# Side-chain swaps in a minibinder against casein kinase II subunit alpha

The target was casein kinase II subunit alpha, the catalytic subunit of a eukaryotic serine/threonine kinase. The site ran across the β-sheet of its N-terminal lobe, over the glycine-rich loop and into the ATP cleft. All structures were computed, and every effect described here rests on a prediction model's assessment of the interface, not on measurement.

Target sequence: MDQMEVPDNDKNRKYPTKDLKIILPKTYADVNSKKGPEYWDYENITLKWNVPDSYEIVRKIGRGKFSEVFEGLNTVTKDKCVIKILKPVKKKKIKREIKILQNLRGGPNIIKLLDIVKDPQSRTPSLIFEHVNNTDFKTLYPTLTIQDIKYYIYQLLKAMNYCHSQGIMHRDIKPHNVMIDHEKKILRLIDWGLAEFYHPEQEYSVRVATRYYKGPELLVDMRYYDYSLDIWSIGCMLAGIIFKKEPFFYGHDNYDQLVKIAKVLGTEDLHRYFEKYGLKFAPAYQEILGNHSKKPWTKFVHHENQHLVSPEVMDLLDRMLVYDHTKRITPLEAMEHPFFNEIKNNSV

Starting 88-residue binder: MTKKELKKKIREVLARFFGKDDEDDEDYGWYNPGKYQGEGAKNRKNFPTDSELQKMFYFLSLDDDDELSDSQKKIFRLLEKKVAKILQ

Backbone model:
Amino acid sequence: MDQMEVPDNDKNRKYPTKDLKIILPKTYADVNSKKGPEYWDYENITLKWNVPDSYEIVRKIGRGKFSEVFEGLNTVTKDKCVIKILKPVKKKKIKREIKILQNLRGGPNIIKLLDIVKDPQSRTPSLIFEHVNNTDFKTLYPTLTIQDIKYYIYQLLKAMNYCHSQGIMHRDIKPHNVMIDHEKKILRLIDWGLAEFYHPEQEYSVRVATRYYKGPELLVDMRYYDYSLDIWSIGCMLAGIIFKKEPFFYGHDNYDQLVKIAKVLGTEDLHRYFEKYGLKFAPAYQEILGNHSKKPWTKFVHHENQHLVSPEVMDLLDRMLVYDHTKRITPLEAMEHPFFNEIKNNSV
Amino acid sequence: MTKKELKKKIREVLARFFGKDDEDDEDYGWYNPGKYQGEGAKNRKNFPTDSELQKMFYFLSLDDDDELSDSQKKIFRLLEKKVAKILQ
């Protein structure tokens, strides 16, 4: 139970695994080097803040760790919007989220940032987004047909491949961050507040994502991770939807989270992952990890979910939910998987 | 009134218009309509603006033990007046 925070992007930090051989991601490793610092150096951007006067609050719809979220109205255009009032955080974190949203604007299924506003007295910023008529996932997911699941996971993968192709990791993929207007069949990937630019061989904080969707790299303090973190989280979402078990890996803390994963994927491959990267188990694992064989996906099939299960979805889960982040299927490869055959031949 | 007392009244206002926060719920997200069952903006003459909400959330973030700066005292007075109008 190590709660110590490790600073992100410390240029002089040497991680204890100094013999580590870093394997670059299969694709998009050099995107930010090709685009140059004006694209990714968010700490040095100058933001032009508008006044909040034209936006009216209608009702509260949610909150994040760093924000309060409201449905709003643009009184000039009469359009609905989402108003994300940011809690006091470091200025670089605010600049990072805004720069990423600006860089991704117009991408497939990426939430559109419409405006940035700041109250001049408190200097508290708000981000203004397009409105999505979302249905809460706890209500929506149990009702989805297999065709709906294929469609929405495919749309999520489109957003994911796009942001990775733009040199950006989301790092907080989960149901709460996927807005779906089911009537219109619209999906939007939201809340880029934990997103970051990928640079080769850079250390990243492992204190990202939400427990149930954290990849093994985060749980074992493997700080040289990449875009593939996001595919693990999509795999967790897919397993939860298919098997009607949300969250699929349900740990009561970060240590138990890895134990829950190991009870499904087995401990043998986990030890191989540790050996490959020269990692040491935190002492807390010695009492709780145990030894587990890999469990077949068929162990999670029951009467209420069997109509959703196929050899194709089980194969896709095998390719997403891999301990070794360097061996996971990419979003682009996943979009070509036979699970999506009906979607690939239909431009919906 | 004191900083603590104003914070308490601000929380009463937020609960009235937006519903009570469940501080035990760690499941964060942009959209959870059943959780926030407040009155919203309809038919409320003194409903807070975005700017006023920004001031409220800023003020709630201040440490109870710290003295207010001059700029924070201005925010205090504005919020005190607004909250009094709402809660009358």

Each candidate was made by swapping binder residues in the parent, the best design up to that point.

## Helix 2 and its neighbours on the N-terminal lobe

Candidate 1 combined Phe47→Leu, in a loop lying against target Ile57, with Lys55→Arg in helix 2, where lysine touched target Gln121 and formed a salt bridge with Asp119. Computed binding went up, and this became the parent. Leu47 still met target Ile57 and Arg55 kept the salt bridge, so the local contacts did not readily explain the gain.

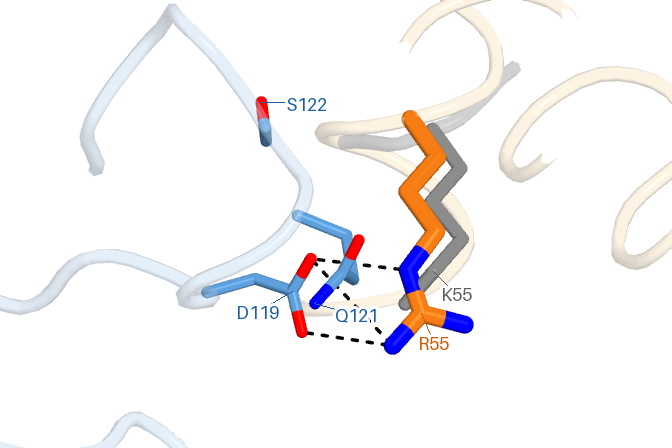
Binder Lys55→Arg, with the old side chain in gray, the new one in orange, and target Asp119, Gln121 and Ser122 in blue. The close-ups each come from a single predicted structure, whose polar contacts are dashed; the text goes by what most predictions agree on, which may be fewer bonds.

Candidate 2 carried Thr49→Asn, at a loop residue that grazed target Ile57, and Arg55→Gln, at the partner of target Asp119. It was predicted to bind more weakly and was dropped. Asn49 remained peripheral, while Gln55 hydrogen-bonded to the aspartate. Trading a charge pair for a neutral bond was a plausible cause.

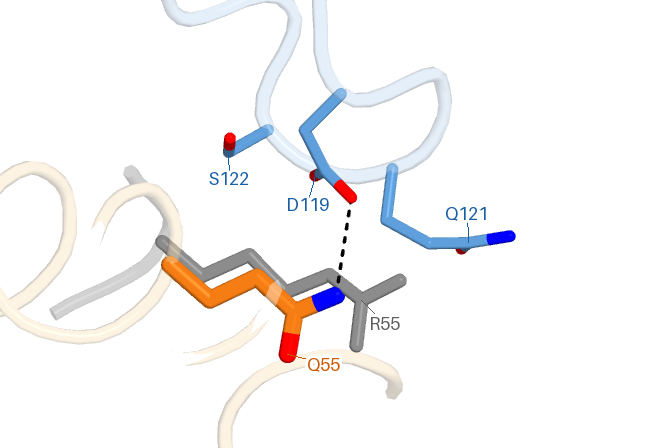
Binder Arg55→Gln beside target Asp119, Gln121 and Ser122.

Candidate 3 joined Phe18→Leu in helix 1 to Asp50→Glu in helix 2. The phenylalanine rested on target Ile57, Lys60 and Phe70; the aspartate touched target Pro52 and hydrogen-bonded to Ser126. Computed binding went down sharply, and the parent stayed. The binder could not be placed reliably, so lost aromatic packing and a charge pushed toward nonpolar residues remained conjectures.

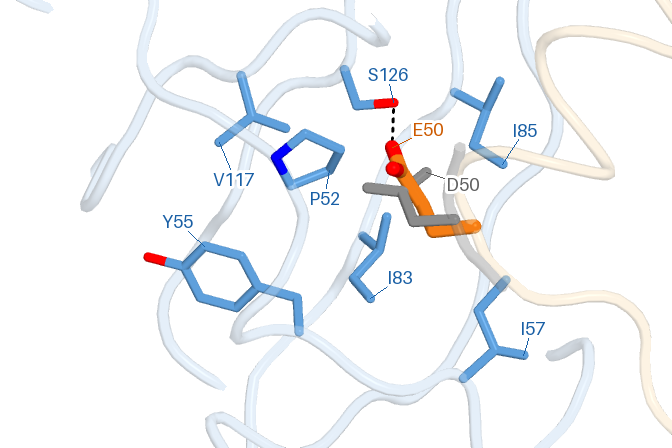
Binder Asp50→Glu among target Pro52, Tyr55, Ile57, Ile83 and Ser126.

In candidate 4, Lys74→Gln and Ile75→Ser altered helix 3 residues that both leaned on target Gln121. Computed binding was essentially unchanged, and neither swap was kept. Gln74 had no persistent partner and Ser75 only brushed target Gln121, suggesting that this edge contributed little.

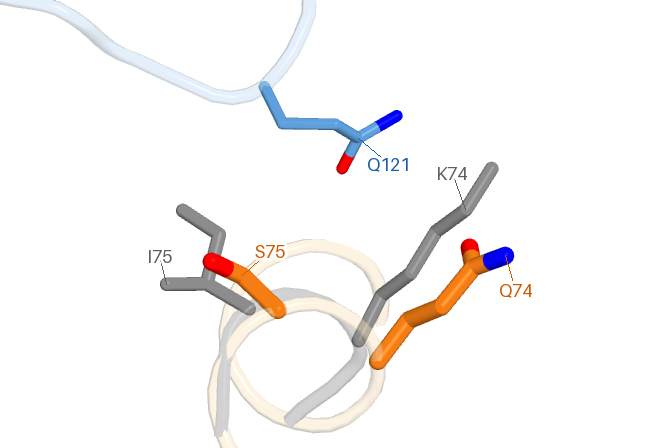
Binder Lys74→Gln and Ile75→Ser near target Gln121.

## The long binder loop and the ATP cleft

Candidate 5 comprised Tyr28→Ser, Gly29→Ser and Arg55→Lys. Tyr28 shared a backbone hydrogen bond with target Arg63, Gly29 lay loosely by target Ile61 and Gly62, and Arg55 paired with target Asp119. The set was predicted to impair binding and was discarded. Ser28 bonded to the backbone of target Arg63, but the backbone-to-backbone pairing disappeared. Since Lys55 preserved the salt bridge, the loop swaps were likelier causes, perhaps because glycine permits conformations that serine disfavors.

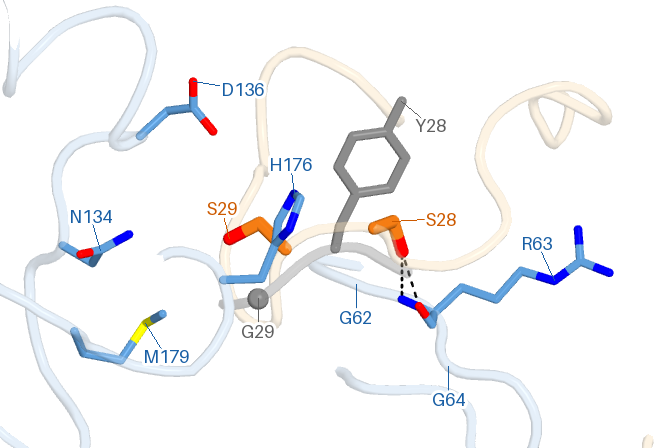
Binder Tyr28→Ser and Gly29→Ser with target Gly62, Arg63, Gly64, His176 and Met179.

Candidate 6 introduced Trp30→Leu, Arg44→Tyr and Arg55→Asn. Trp30 sat in the cleft among hydrophobic target residues including Val69, Val82, Phe129 and Ile190, while the arginines paired with target Glu56 and Asp119, respectively. Computed binding went down steeply, leaving the parent in place. No dependable pose emerged. Leucine may have underfilled the cleft, but its effect could not be separated from the removal of both charges.

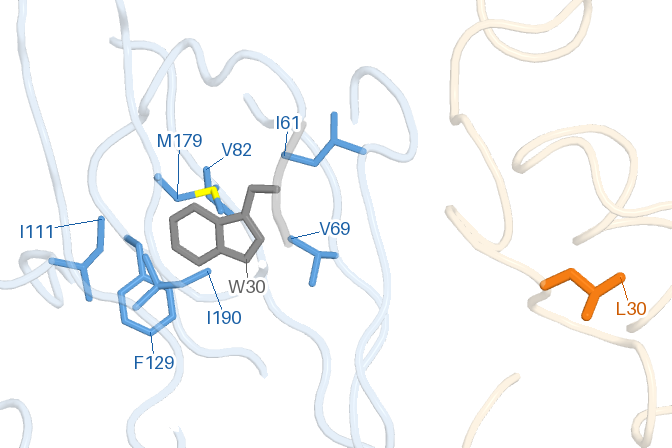
Binder Trp30→Leu, overlaid on the parent's pose, amid target Val69, Val82, Phe129, Met179 and Ile190.

Candidate 7 grouped Arg44→Tyr with Pro48→Val and Ile75→Phe. The old residues, in turn, paired with target Glu56, skimmed Ile57 and touched Gln121. Predicted binding held about level, and the parent was retained. The binder shifted: Tyr44 and Val48 made little contact, Phe75 met target Gln121 and Ser122, and binder Asp27 gained bonds to target Lys138 and His176. These gains may have offset the lost salt bridge.

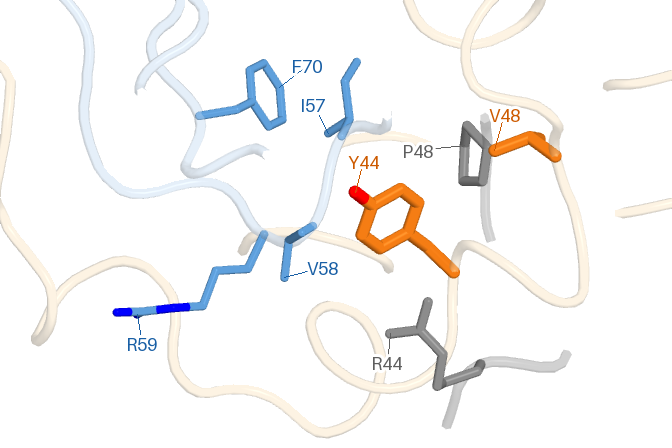
Binder Arg44→Tyr and Pro48→Val near target Ile57, Val58, Arg59 and Phe70, with the parent overlaid on the new pose.

## The polar face of helix 2

Candidate 8 contained Gln37→Ser, Asp50→Gln and Tyr58→His. Loop residue Gln37 had no stable partner, Asp50 met target Pro52 and Ser126, and Tyr58 lay against target Arg123 and Thr124. It was predicted to bind much more tightly and became the parent. Gln50 kept the bond to target Ser126, added hydrogen bonds to the backbone of Pro52 and Tyr55, and nestled against Ile57 and Ile83. His58 touched target Ser122. Unlike a carboxylate, an amide can donate hydrogen bonds to backbone carbonyls, and it is less costly to bury. Gln50 was therefore the likeliest contributor, although it was not tested alone.

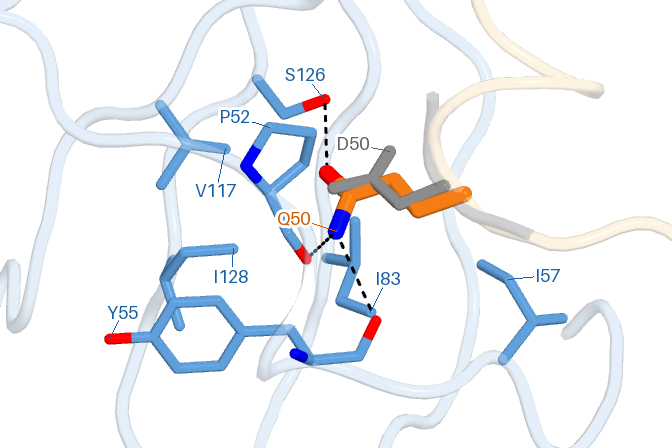
Binder Asp50→Gln with target Pro52, Tyr55, Ile57, Ile83 and Ser126.

Candidate 9 paired Arg55→Glu, at the salt bridge to target Asp119, with Ile75→Gln, at the contact with target Gln121 and Ser122. The swaps were predicted to impair binding severely and were not adopted. The modelled complex was too uncertain to inspect, but repulsion between Glu55 and the target aspartate was a reasonable inference, given that binder position 75 had tolerated serine.

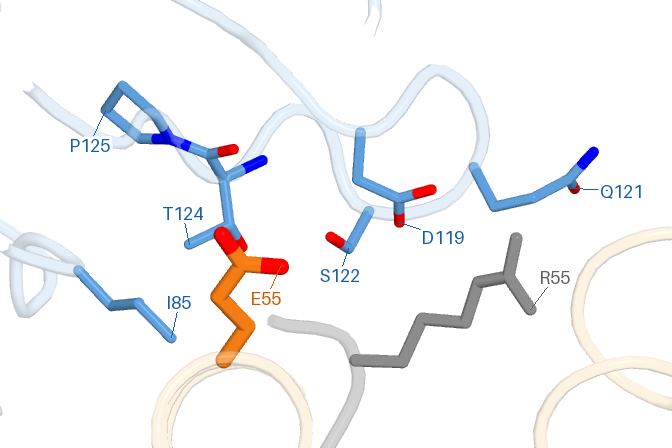
Binder Arg55→Glu, superimposed on the parent's pose, near target Asp119, Gln121 and Ser122.

Candidate 10 carried Pro33→Asn and Gln54→Asn. The loop proline touched target Arg59, while the glutamine lay against target Ile85 and Asp119 and hydrogen-bonded to Thr124 and Ser126. Computed binding went far down, and the parent stood. Asn33 bonded to target Arg59. Asn54 still bonded to target Thr124 and Ser126 but no longer reached Ile85, and binder Gln50 lost its bonds to the target backbone. The shorter amide may have unsettled helix 2, though losing proline's rigidity could also have mattered.

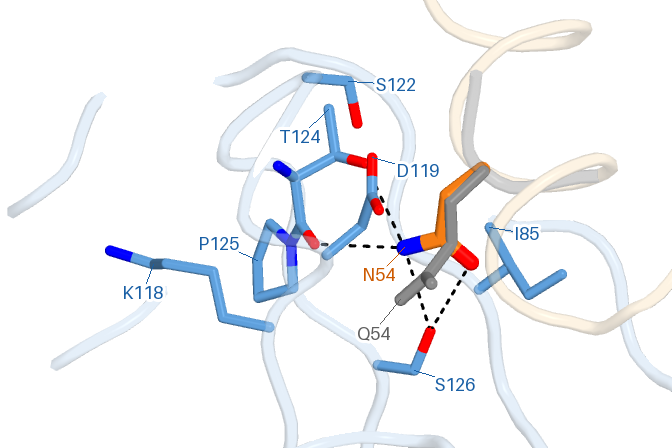
Binder Gln54→Asn beside target Ile85, Asp119, Thr124 and Ser126.

Candidate 11 made three reversions: Ser37→Gln, Leu47→Phe and Arg55→Lys. Ser37 had no regular contact, Leu47 now only grazed target Ile57, and Arg55 paired with target Asp119. Together they were predicted to improve binding and were carried forward. Phe47 sat against target Ile57, Lys55 maintained the salt bridge, and Gln37 stayed free; elsewhere, binder Asp27 paired with target Lys138. The larger ring may have restored packing. However, the opposite swaps at 47 and 55 had been favored in candidate 1, so any preference there appeared to depend on context.

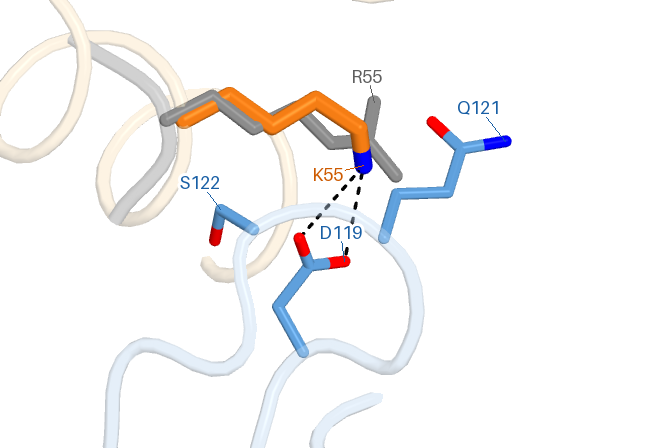
Binder Arg55→Lys facing target Asp119, Gln121 and Ser122.

## The β-sheet surface and the rim of the cleft

Candidate 12 combined Glu26→Leu, at a loop residue salt-bridged to target Arg211, with Phe57→Arg, where the helix 2 ring covered target Glu68, Phe70 and Ile85. It was predicted to bind far more weakly and was set aside. No trustworthy placement was obtained. Putting a charge on a largely hydrophobic patch, losing the salt bridge, or both could have been responsible.

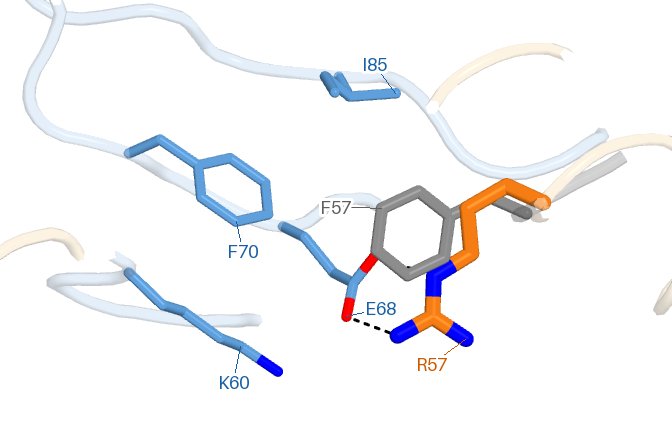
Binder Phe57→Arg with target Lys60, Glu68, Phe70 and Ile85.

Candidate 13 comprised Arg44→Asp, Lys55→Leu and Lys74→Arg. Arg44 paired with target Glu56 and bonded to the backbone of Ile57 and Val58; Lys55 paired with target Asp119, and Lys74 hardly reached target Gln121. Computed binding went down greatly, and none was kept. Asp44 and Arg74 lacked stable contacts, Leu55 touched target Gln121 and Ser122, and binder Gln50 lost its bonds to the target backbone. Removing both salt bridges probably loosened the interface.

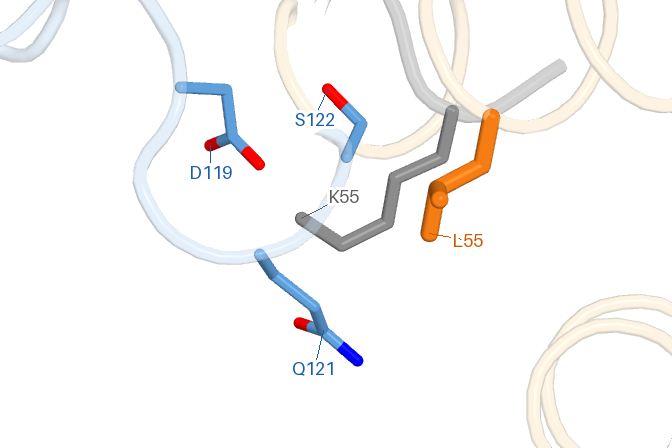
Binder Lys55→Leu next to target Asp119, Gln121 and Ser122.

Candidate 14 introduced Glu26→Trp, Gly29→Lys and Arg44→Leu. Glu26 and Arg44 paired with target Arg211 and Glu56, respectively, and Gly29 shared a backbone hydrogen bond with target Arg63. The combination was predicted to impair binding heavily and was dropped. All those bonds vanished, as did the bonds from binder Asp27 to target Lys138 and His176. The new side chains made little contact, suggesting that the bulkier loop fitted the rim poorly.

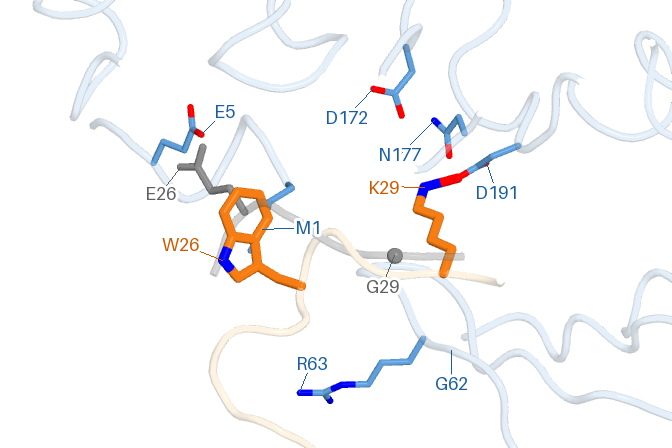
Binder Glu26→Trp and Gly29→Lys with target residues including Gly62, Arg63, Asp172 and Asp191.

Candidate 15 brought together Tyr36→Leu, Arg44→Ala and Gln54→Arg. Tyr36 lay along target Lys60, Ile61 and Gly62, Arg44 engaged target Glu56, and Gln54 bonded to target Thr124 and Ser126. It was predicted to bind much more weakly, so the parent remained. Without a reliable pose the cause was unresolved, although arginine may have been too large for the glutamine's niche.

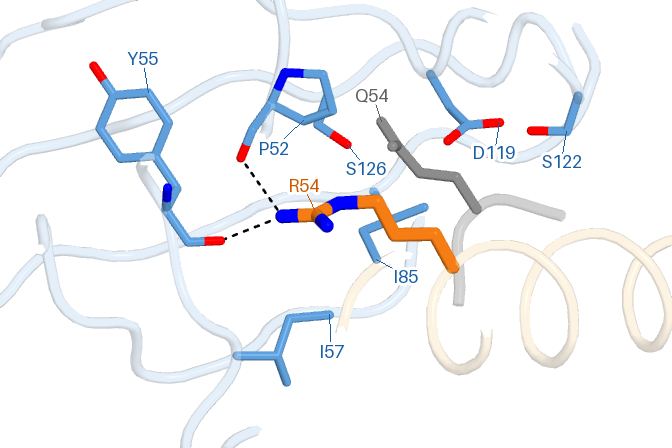
Binder Gln54→Arg among target Pro52, Ile85, Asp119 and Ser126.

## The interface as a whole

Candidate 11 was the best design and was predicted to bind far more tightly than the start. It differed from the start only by Asp50→Gln and Tyr58→His.

Final binder: MTKKELKKKIREVLARFFGKDDEDDEDYGWYNPGKYQGEGAKNRKNFPTQSELQKMFHFLSLDDDDELSDSQKKIFRLLEKKVAKILQ

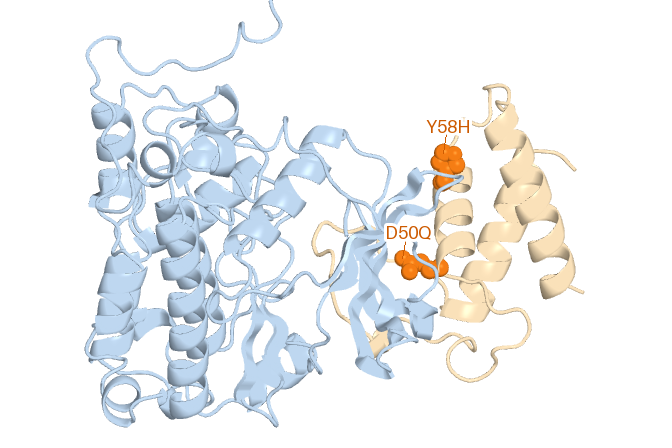
The final complex, with the target in pale blue, the binder in pale orange, and binder Gln50 and His58 as orange spheres.

The predictions favored glutamines at binder positions 50 and 54, neutral and long enough to reach the target backbone and Ser126, with His58 alongside. They favored lysine or arginine at 55, opposite target Asp119. Aromatic binder residues covered the nonpolar surfaces: Phe18 and Phe57 on the sheet, Tyr36 by the glycine-rich loop and Trp30 in the cleft. The best design also retained Gly29 and the salt bridges of Glu26 and Arg44, although Arg44 was replaceable in one setting. Binder positions 74 and 75 appeared tolerant.

The predictions disfavored candidates that shrank those aromatics or replaced them with a charge, enlarged Gly29, altered Gln54, placed an acid at 50 or removed the positive charge at 55. Because swaps always came in groups, each of these positional preferences remained an inference.